The target is a Rieske domain-containing protein from Candidatus Gottesmanbacteria.

Target sequence, possibly a single domain: MSKLIKLAAVSDITNGKMKEYKVEDKRITIANINGSFHAFSALCTHAECSLAGGFLDGKAVTCYCHGAQFDLQTGKVLASPATKPLTIYKVKIEKEDIFVEI

Starting antibody Fv, with each chain numbered sequentially: VH: QVQLVQSGAEVKKPGASVKVSCKASGYTFTDYGINWVRQAPGQGLEWMGWIFPGNGITNYAQKVQGRVTMTADTSTSTAYMDLRSLRSDDTAVYYCARFAPRSKGKDDFVWGQGTTVTVSS VL: DIVMTQTPLSLSVTPGQPASISCKSSQSLENYGPYTRLYWYLQKPGQPPQLLIYKVSNRDSGVPDRFSGSGSGTDFTLKISRVEAEDVGIYYCMQYSQLPVTFGQGTKVEIK

Structure prediction before any mutation:
């Protein structure tokens, strides 16, 4: 069964920023893209570099270690060398809190 | 052996442009990003940006955004940094560097020898 | 942006004595995957920076064991157990957990 876990306040993650959170046995990154919040598996699937340290370009994230790029809506790989997609988590905003469905 | 060899020193006037080259050898050029870092005389290190030659994606430091273009020529394994509208405070040694972080083991970071750019009237 | 602050900015050390350099980040470097990407460099006059320590505490190949790195969170330290003449130069910490890459201001180490 899925569950909602509060990971952050909306104010914790400003536009164009990302933060990584460790929750249970998972690492999850939340990105703010023009007021839209996206939650995804925190590590690049190629070399396990943290995506929170990379950069956003539209609704894509680029890992700065080896240039892998992922679509944040679907998790699909947009640029090699990664071959496996990210896991995308459902985000729910209640009041000023960001909840992620695990 | 991984090596980054840069173009020679440049003297420029304010308002001009400079293009510094960085020729890579000893590895697959398209597999690793190239960072550009500069150091003004007597000052610390300042990151200017990054390019990934494999797909041409760039990210520029805010201070130089709009004045810098980083490119890569995969046929010659050469990265370029083009800085426009030069000012006297752009006087610095410009380094290219391959920062290759790994999830396990030793990180493999390599620096070019540096290129002195002097901007004076 | 993560601001890196080094102290002191200058050290004058008697040969054979220890030296210690502090590097503090404006935010924790721990929330960027399982590794803390904090690095120490030595820059000798007229040369590019040389990597000394990667991932907080790991010496690069050929770096003497008198160099050690430690720390976590926002507080990191480089120690030189016995300073030698060849250790003279400017030491930088660098974080590579998040773009933009940022460096400390540098610590100049001299022999007195």
């Amino acid at each position: 069964m899925s569950k909602l876990i509060k990971l952050a306040a909306v104010s914790d993650i400003t536009n164009g920023k990302m933060k990584e959170y460790k929750v249970e046995d998972k690492r999850i990154t939340i990105a703010n893209i023009n007021g839209s919040f996206h939650a995804f598996s925190a590590l690049c699937t190629h070399a396990e570099c943290s995506l929170a340290g990379g950069f956003l370009d539209g609704k894509a994230v680029t890992c700065y270690c080896h240039g892998a790029q992922f679509d944040l809506q679907t998790g699909k790989v947009l640029a090699s060398p990664a071959t496996k997609p990210l896991t995308i988590y459902k985000v729910k905003i209640e009041k000023e809190d960001i909840f992620v469905e695990i | 052996q991984v090596q980054l060899v840069q173009s020679g020193a440049e003297v420029k006037k304010p308002g001009a442009s400079v293009k510094v080259s960085c020729k890579a050898s000893g590895y697959t050029f398209t597999d690793y990003g190239i960072n550009w870092v500069r150091q003004a005389p007597g000052q610390g290190l300042e990151w200017m940006g990054w390019i990934f030659p494999g797909n041409g994606i760039t990210n520029y430091a805010q201070k130089v955004q709009g004045r810098v273009t980083m490119t890569a020529d995969t046929s010659t394994s050469t990265a370029y940094m083009d800085l426009r509208s030069l000012r006297s405070d752009d006087t610095a040694v410009y380094y290219c560097a391959r920062f290759a972080p790994r999830s396990k083991g030793k990180d493999d970071f390599v620096w070019g020898q540096g290129t002195t750019v002097t901007v004076s009237s | 942006d993560i601001v890196m602050t080094q102290t002191p900015l200058s050290l004058s050390v008697t040969p054979g004595q220890p030296a210690s350099i502090s590097c503090k980040s404006s935010q924790s470097l721990e929330n960027y995957g399982p590794y803390t990407r904090l690095y120490w460099y030595l820059q000798k006059p007229g040369q590019p920076p040389q990597l000394l320590i990667y991932k907080v505490s790991n010496r690069d190949s050929g770096v003497p064991d008198r160099f050690s790195g430690s720390g976590s969170g926002t507080d990191f330290t480089l120690k030189i157990s016995r300073v030698e003449a060849e250790d003279v130069g400017i030491y930088y910490c660098m974080q590579y957990s998040q773009l933009p890459v940022t460096f400390g201001q540098g610590t100049k180490v001299e022999i007195k």

Every structure and outcome here is computed, and none rests on a measurement.

What happens when heavy-chain Y32D (CDR-H1) and D108N (CDR-H3) are combined with light-chain Y32F (CDR-L1) and Q98M (CDR-L3)?

Prediction: The candidate comes out ahead and becomes the running best. Heavy-chain Asp32 hydrogen-bonds to target His66, which the tyrosine only brushed, and heavy-chain Arg102 also gains a bond to that histidine. Heavy-chain position 108 makes no lasting contact before or after. Like their predecessors, light-chain Phe32 rests against target Ala52 and Gly53, and light-chain Met98 against Gly53. Polar partners for His66 may explain the gain, but no single replacement can take the credit.

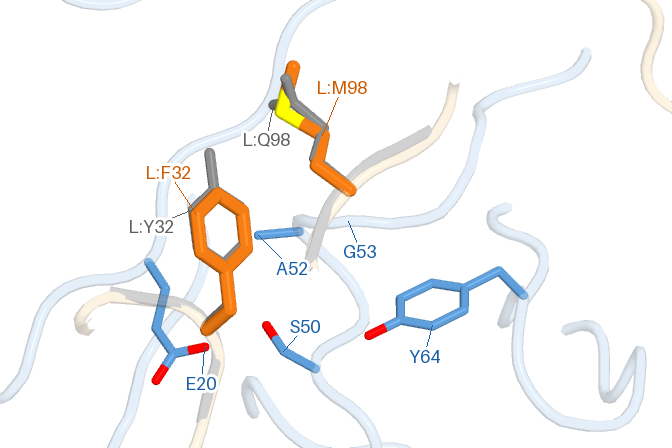
Light-chain Y32F and Q98M near target Ala52, Gly53 and Tyr64, with old side chains gray, new ones orange and target residues blue. Dashes in these pictures mark polar contacts in a single prediction; some don't hold up in repeat predictions, and the text doesn't count them.

What does heavy-chain A100D do by placing an acid in CDR-H3?

Prediction: It is predicted to stabilize the complex and is carried forward. The alanine had no regular partner, whereas Asp100 just reaches target His66, and heavy-chain Arg102 loses its hydrogen bond there. A carboxylate may suit the histidine better than a nearby positive charge does, although so light a contact is thin evidence.

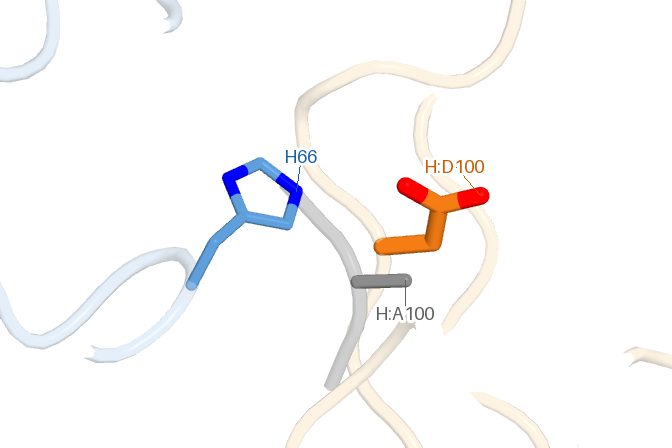
Heavy-chain A100D beside target His66.

How does light-chain Y96I, exchanging a ring for a branched side chain in CDR-L3, compare?

Prediction: It scores below the running best, so Tyr96 stays. Isoleucine keeps the backbone hydrogen bond to target Tyr64 but gives up the packing against it, and neighbouring light-chain Ser97 loses its own backbone bond to Tyr64. The smaller side chain probably cannot replace the broad face of an aromatic ring.

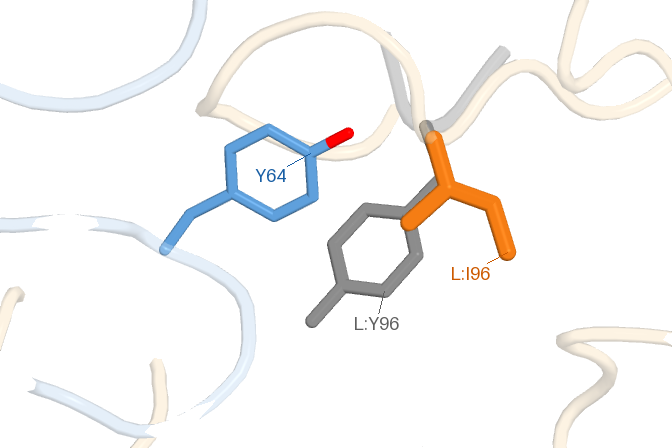
Light-chain Y96I beside target Tyr64.

What follows from reversing a charge in CDR-H3 with heavy-chain R102E?

Prediction: The candidate scores about level with the running best and is set aside. The arginine had no persistent contact, while Glu102 lies against target Ala47 and His66. Target Glu48 also gains packing from light-chain Pro34 and a hydrogen bond from light-chain Tyr35. The contacts do not explain why these additions bring no advantage.

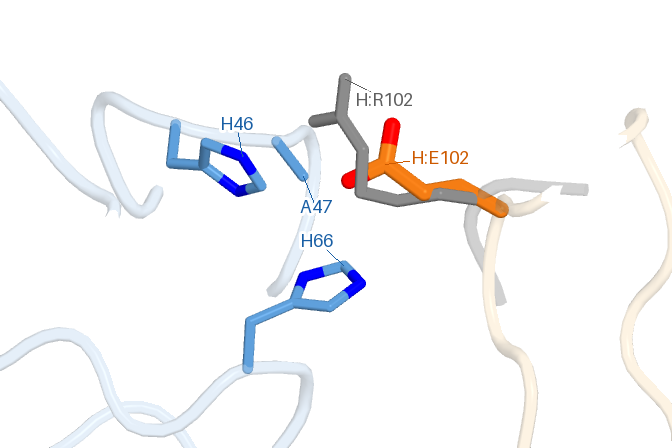
Heavy-chain R102E with target His46, Ala47 and His66.

What if heavy-chain W50I puts isoleucine in place of the large CDR-H2 tryptophan?

Prediction: Predicted binding is stronger, and this becomes the running best. The tryptophan lay against target Phe55, Tyr64 and Gly67 and hydrogen-bonded to the Tyr64 backbone. Ile50 only grazes Tyr64, but heavy-chain Phe52 now settles against that residue. Removing bulk may let the neighbouring ring fit better, which suggests that a side chain rich in contacts can still be in the way.

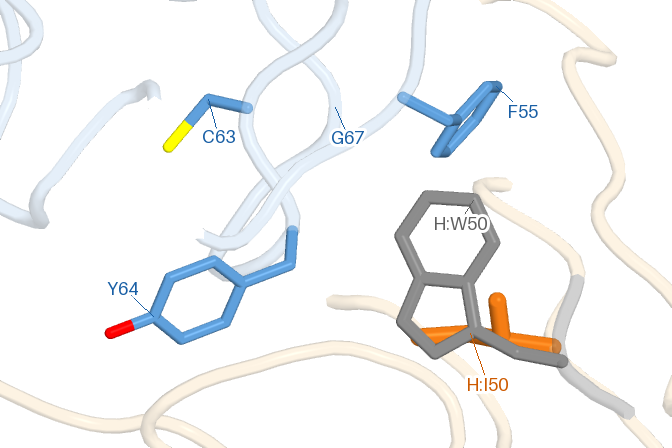
Heavy-chain W50I with target Phe55, Cys63, Tyr64 and Gly67.

How does a positive charge in CDR-L1 fare, introduced by light-chain Y35R?

Prediction: There is no clear change, and Tyr35 is retained. Unlike the tyrosine, the arginine engages the target, hydrogen-bonding to the Glu48 backbone. Heavy-chain Phe99 and Pro101 gain packing against target Tyr64 and His66 respectively, and light-chain Arg37 trades packing against Tyr64 for a hydrogen bond. However, the running best's hydrogen bonds from heavy-chain Asp100 to His66 and from light-chain Tyr96 to the Tyr64 backbone disappear. Gains and losses plausibly cancel.

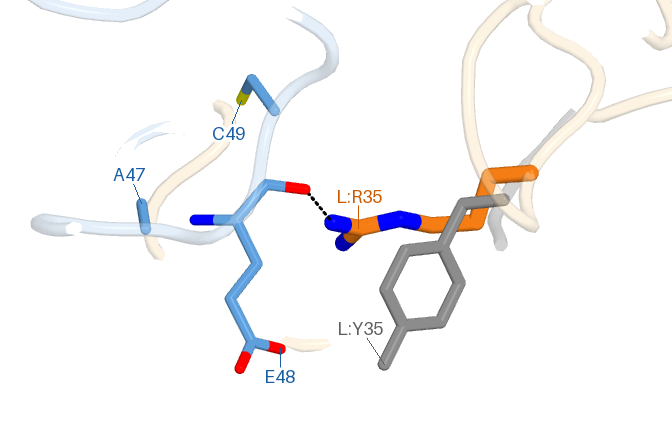
Light-chain Y35R near target Ala47, Glu48 and Cys49.

What comes of making heavy-chain D31L (CDR-H1), F52H and I57Y (CDR-H2), and P101F (CDR-H3) together?

Prediction: The candidate comes out far behind and is dropped. Leu31 skims target His66 as the aspartate did. His52 keeps the phenylalanine's contacts and adds a hydrogen bond to the target Tyr64 backbone, while Phe101 touches Tyr64 as well as Cys65. Tyr57 bonds to target Gln69 and reaches Ala79, but abandons the isoleucine's contacts with Phe55 and Thr62.

Elsewhere, heavy-chain Asp32 gains a bond to target His66, heavy-chain Asn55 lets go of target Ala79 and Ser80, and light-chain Tyr96 loses its bond to the Tyr64 backbone. New polar contacts may be poor compensation for lost hydrophobic packing, though the cost cannot be assigned to one replacement.

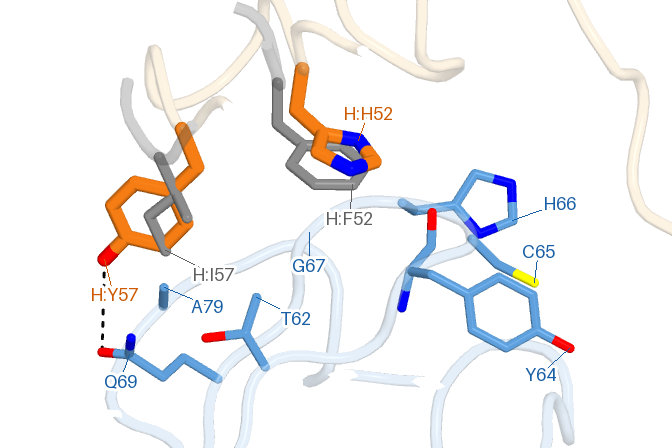
Heavy-chain F52H and I57Y with target Thr62, Tyr64, His66, Gln69 and Ala79.

What is the effect of a larger ring in CDR-H3, through heavy-chain F99W?

Prediction: Predicted binding is essentially unchanged, so Phe99 remains. The phenylalanine lightly touched target Cys65, and the tryptophan finds no stable contact, although light-chain Arg37 gains a hydrogen bond to target Tyr64. The extra ring surface apparently goes unused.

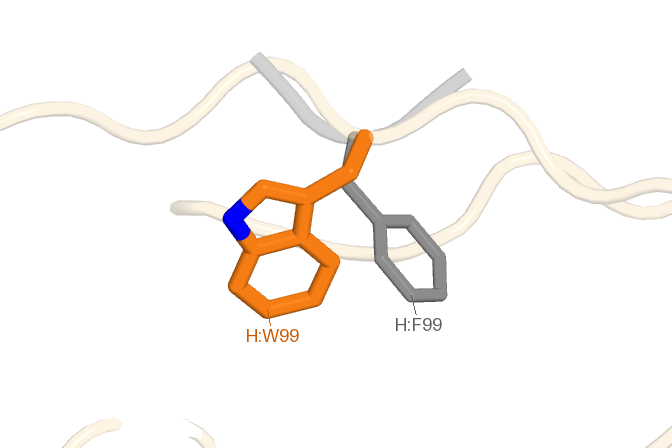
Heavy-chain F99W, with no target residue close enough to be drawn.

How does heavy-chain P101K fare, swapping a rigid CDR-H3 proline for flexible lysine?

Prediction: It roughly ties with the running best and is not adopted. Lys101 preserves the contact with target Cys65 and extends to Tyr64, while heavy-chain Ser103 gains a hydrogen bond to the target Ala47 backbone. Lysine's hydrocarbon stem may simply stand in for the proline ring.

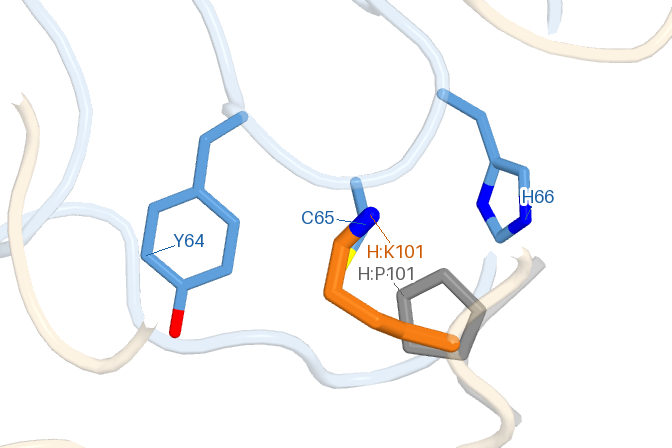
Heavy-chain P101K with target Tyr64, Cys65 and His66.

What happens when light-chain S97R brings a long, charged side chain into CDR-L3?

Prediction: The candidate is neither ahead nor behind, and Ser97 stays. The serine's backbone hydrogen bond to target Tyr64 gives way to glancing contacts with Gly53 and Tyr64. Light-chain Phe32 shifts from target Ala52 and Gly53 to Glu20, Tyr21 and Lys22, and light-chain Gly33 loses its backbone bond to Glu20. CDR-L1 seems to have another, comparably good resting place.

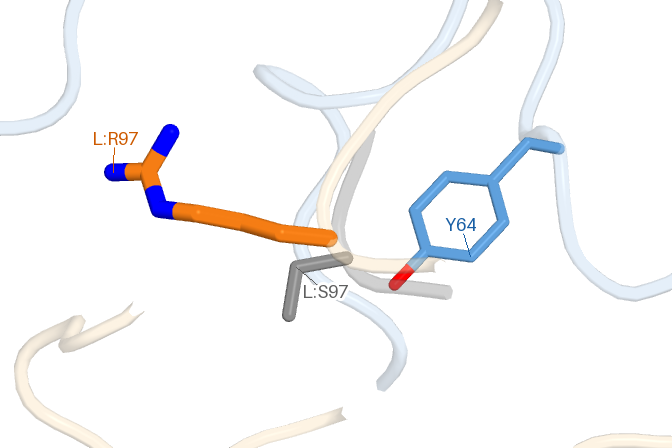
Light-chain S97R beside target Tyr64.

What does heavy-chain D32H do by exchanging a CDR-H1 acid for histidine?

Prediction: It scores about the same, leaving Asp32 in place. In this setting both side chains sit at the very edge of contact with target His66. Heavy-chain Ser103 gains a bond to the target Ala47 backbone, while light-chain Pro34 leaves target Leu43 and light-chain Ser97 loses its bond to Tyr64. The negative charge here appears dispensable at this stage.

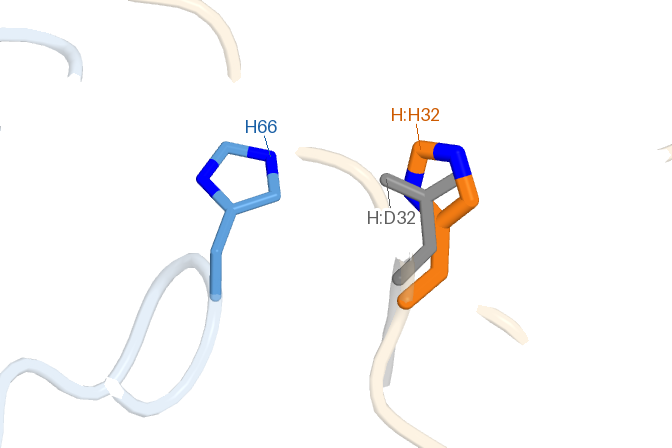
Heavy-chain D32H beside target His66.

And what of an arginine further along CDR-H3, from heavy-chain S103R?

Prediction: The modelled complex is about as stable as before, and the running best stands. The serine only skirted target Ala47 and Glu48, whereas Arg103 presses against both and forms a salt bridge with Glu48. The cost of stripping water from the charges and immobilizing a long side chain may offset the attraction.

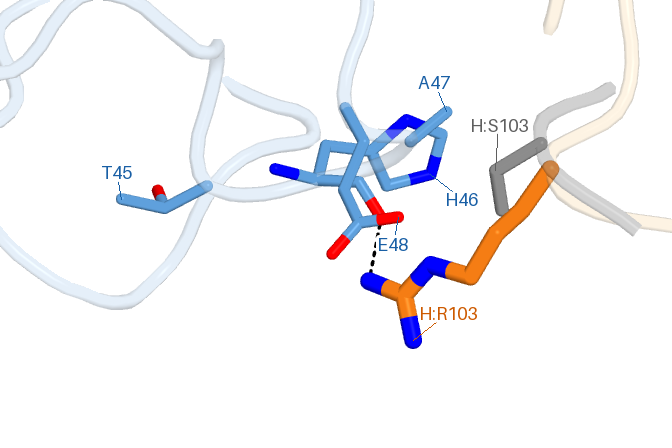
Heavy-chain S103R with target Thr45, His46, Ala47 and Glu48.

How does light-chain M98R compare, trading a nonpolar CDR-L3 side chain for a charged one?

Prediction: It comes out even, and Met98 is kept. Both residues lie against target Gly53. The arginine adds a hydrogen bond to the target Met18 backbone, while light-chain Ser97 loses its bond to Tyr64. Since glutamine also reached Gly53, this contact seems indifferent to the chemistry at the side chain's tip.

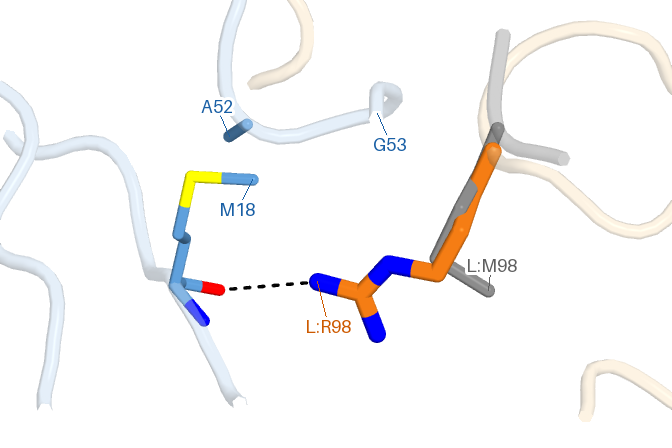
Light-chain M98R near target Met18, Ala52 and Gly53.

What results from moving a side-chain branch in CDR-H2 with heavy-chain I50L?

Prediction: Predicted binding holds steady, and Ile50 remains. Leucine makes the same faint contact with target Tyr64. This fits the idea that the earlier gain comes from removing tryptophan's bulk more than from isoleucine's particular shape.

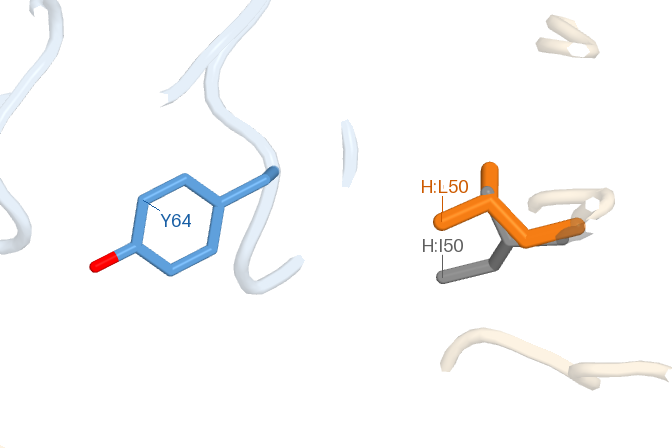
Heavy-chain I50L beside target Tyr64.

What if light-chain F32Y restores the starting tyrosine in CDR-L1?

Prediction: The candidate scores on a par with the running best, which keeps Phe32. Either ring covers target Ala52 and Gly53, and with the tyrosine present, light-chain Arg37 gains a hydrogen bond to target Tyr64. The hydroxyl seems unimportant, so light-chain Y32F probably contributes little to the first candidate's gain.

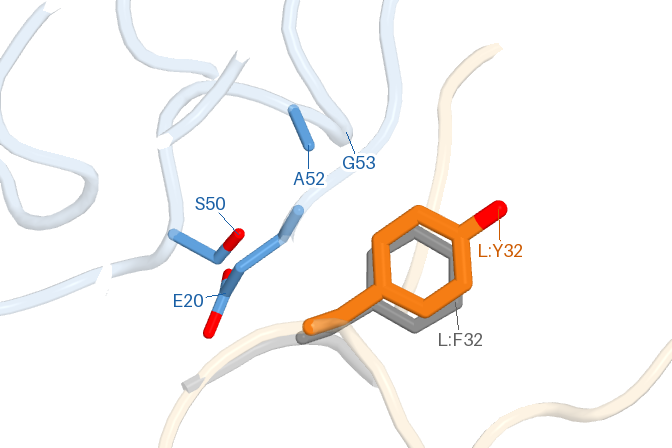
Light-chain F32Y with target Glu20, Ser50, Ala52 and Gly53.

How does a small, neutral residue fare in CDR-H1, through heavy-chain D32T?

Prediction: The outcome is much the same, so Asp32 stays. Threonine sits more firmly against target His66 than the aspartate did, but target Tyr64 loses its packing with light-chain Arg37 and its bond to the light-chain Ser97 backbone. Together with D32H, this suggests that several polar residues serve equally well here.

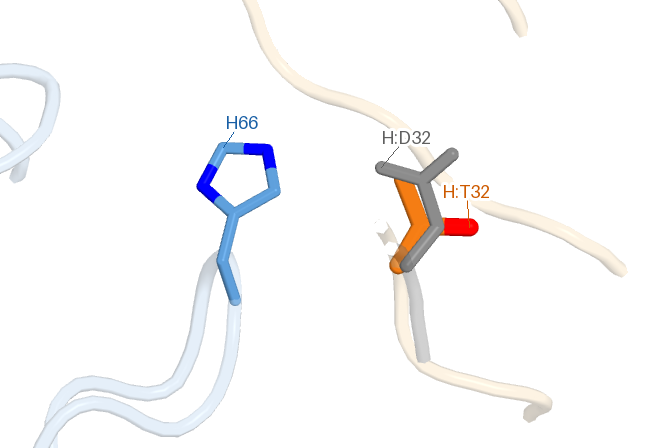
Heavy-chain D32T beside target His66.

What happens when heavy-chain F52S (CDR-H2) accompanies light-chain F32L, G33A and Y35R (CDR-L1)?

Prediction: The candidate scores far below the running best and is discarded. It cannot be placed reliably on the target, so its contacts are unknown. Previously, heavy-chain Phe52 covered target Tyr64, His66 and Gly67, light-chain Phe32 covered Ala52 and Gly53, and the light-chain Gly33 backbone bonded to Glu20 and Arg27. Because Y35R alone changes little, suspicion falls on the lost rings, the lost glycine flexibility or the combination.

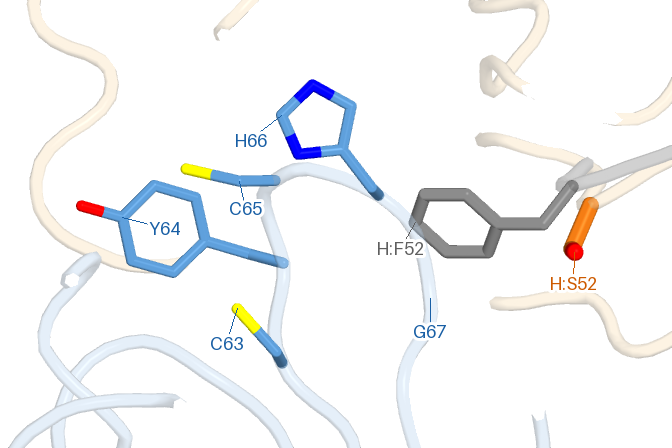
Heavy-chain F52S, laid onto the earlier design's pose, with target Cys63, Tyr64, Cys65, His66 and Gly67.

The overall best design carries heavy-chain Y32D, W50I, A100D and D108N with light-chain Y32F and Q98M. It comes out far ahead of the start in the prediction, and its interface is modelled with confidence.

Its sequence: VH: QVQLVQSGAEVKKPGASVKVSCKASGYTFTDDGINWVRQAPGQGLEWMGIIFPGNGITNYAQKVQGRVTMTADTSTSTAYMDLRSLRSDDTAVYYCARFDPRSKGKDNFVWGQGTTVTVSS VL: DIVMTQTPLSLSVTPGQPASISCKSSQSLENFGPYTRLYWYLQKPGQPPQLLIYKVSNRDSGVPDRFSGSGSGTDFTLKISRVEAEDVGIYYCMQYSMLPVTFGQGTKVEIK

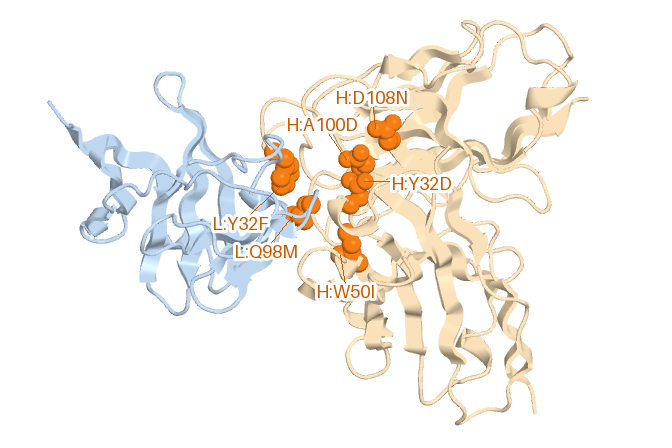
The whole final complex, with the target pale blue, the binder pale orange and side chains that differ from the start as orange spheres.

What, then, does this target want from a binder? The predictions favor aromatic and hydrophobic cover around target Tyr64 and Phe55, supplied by light-chain Tyr96 and Leu99 and heavy-chain Phe52 and Ile57. Of these, only Tyr96 is tested alone, and its ring is preferred to isoleucine. They also favor a medium aliphatic residue at heavy-chain position 50 and, beside target His66, aspartate over alanine at heavy-chain position 100, with various polar residues tolerated at heavy-chain position 32.

Around this core, the favored design keeps a ring at light-chain position 32 over target Ala52 and Gly53, light-chain Gly33 bonded to target Glu20 and Arg27, and heavy-chain Asn55 bonded to the target backbone at Gly67 and Ser80. Further charged residues at the periphery bring no predicted benefit, even with a salt bridge. The predictions argue against tryptophan at heavy-chain position 50, and against combined replacements that disturb heavy-chain Phe52 along with heavy-chain Ile57 or light-chain Phe32 and Gly33.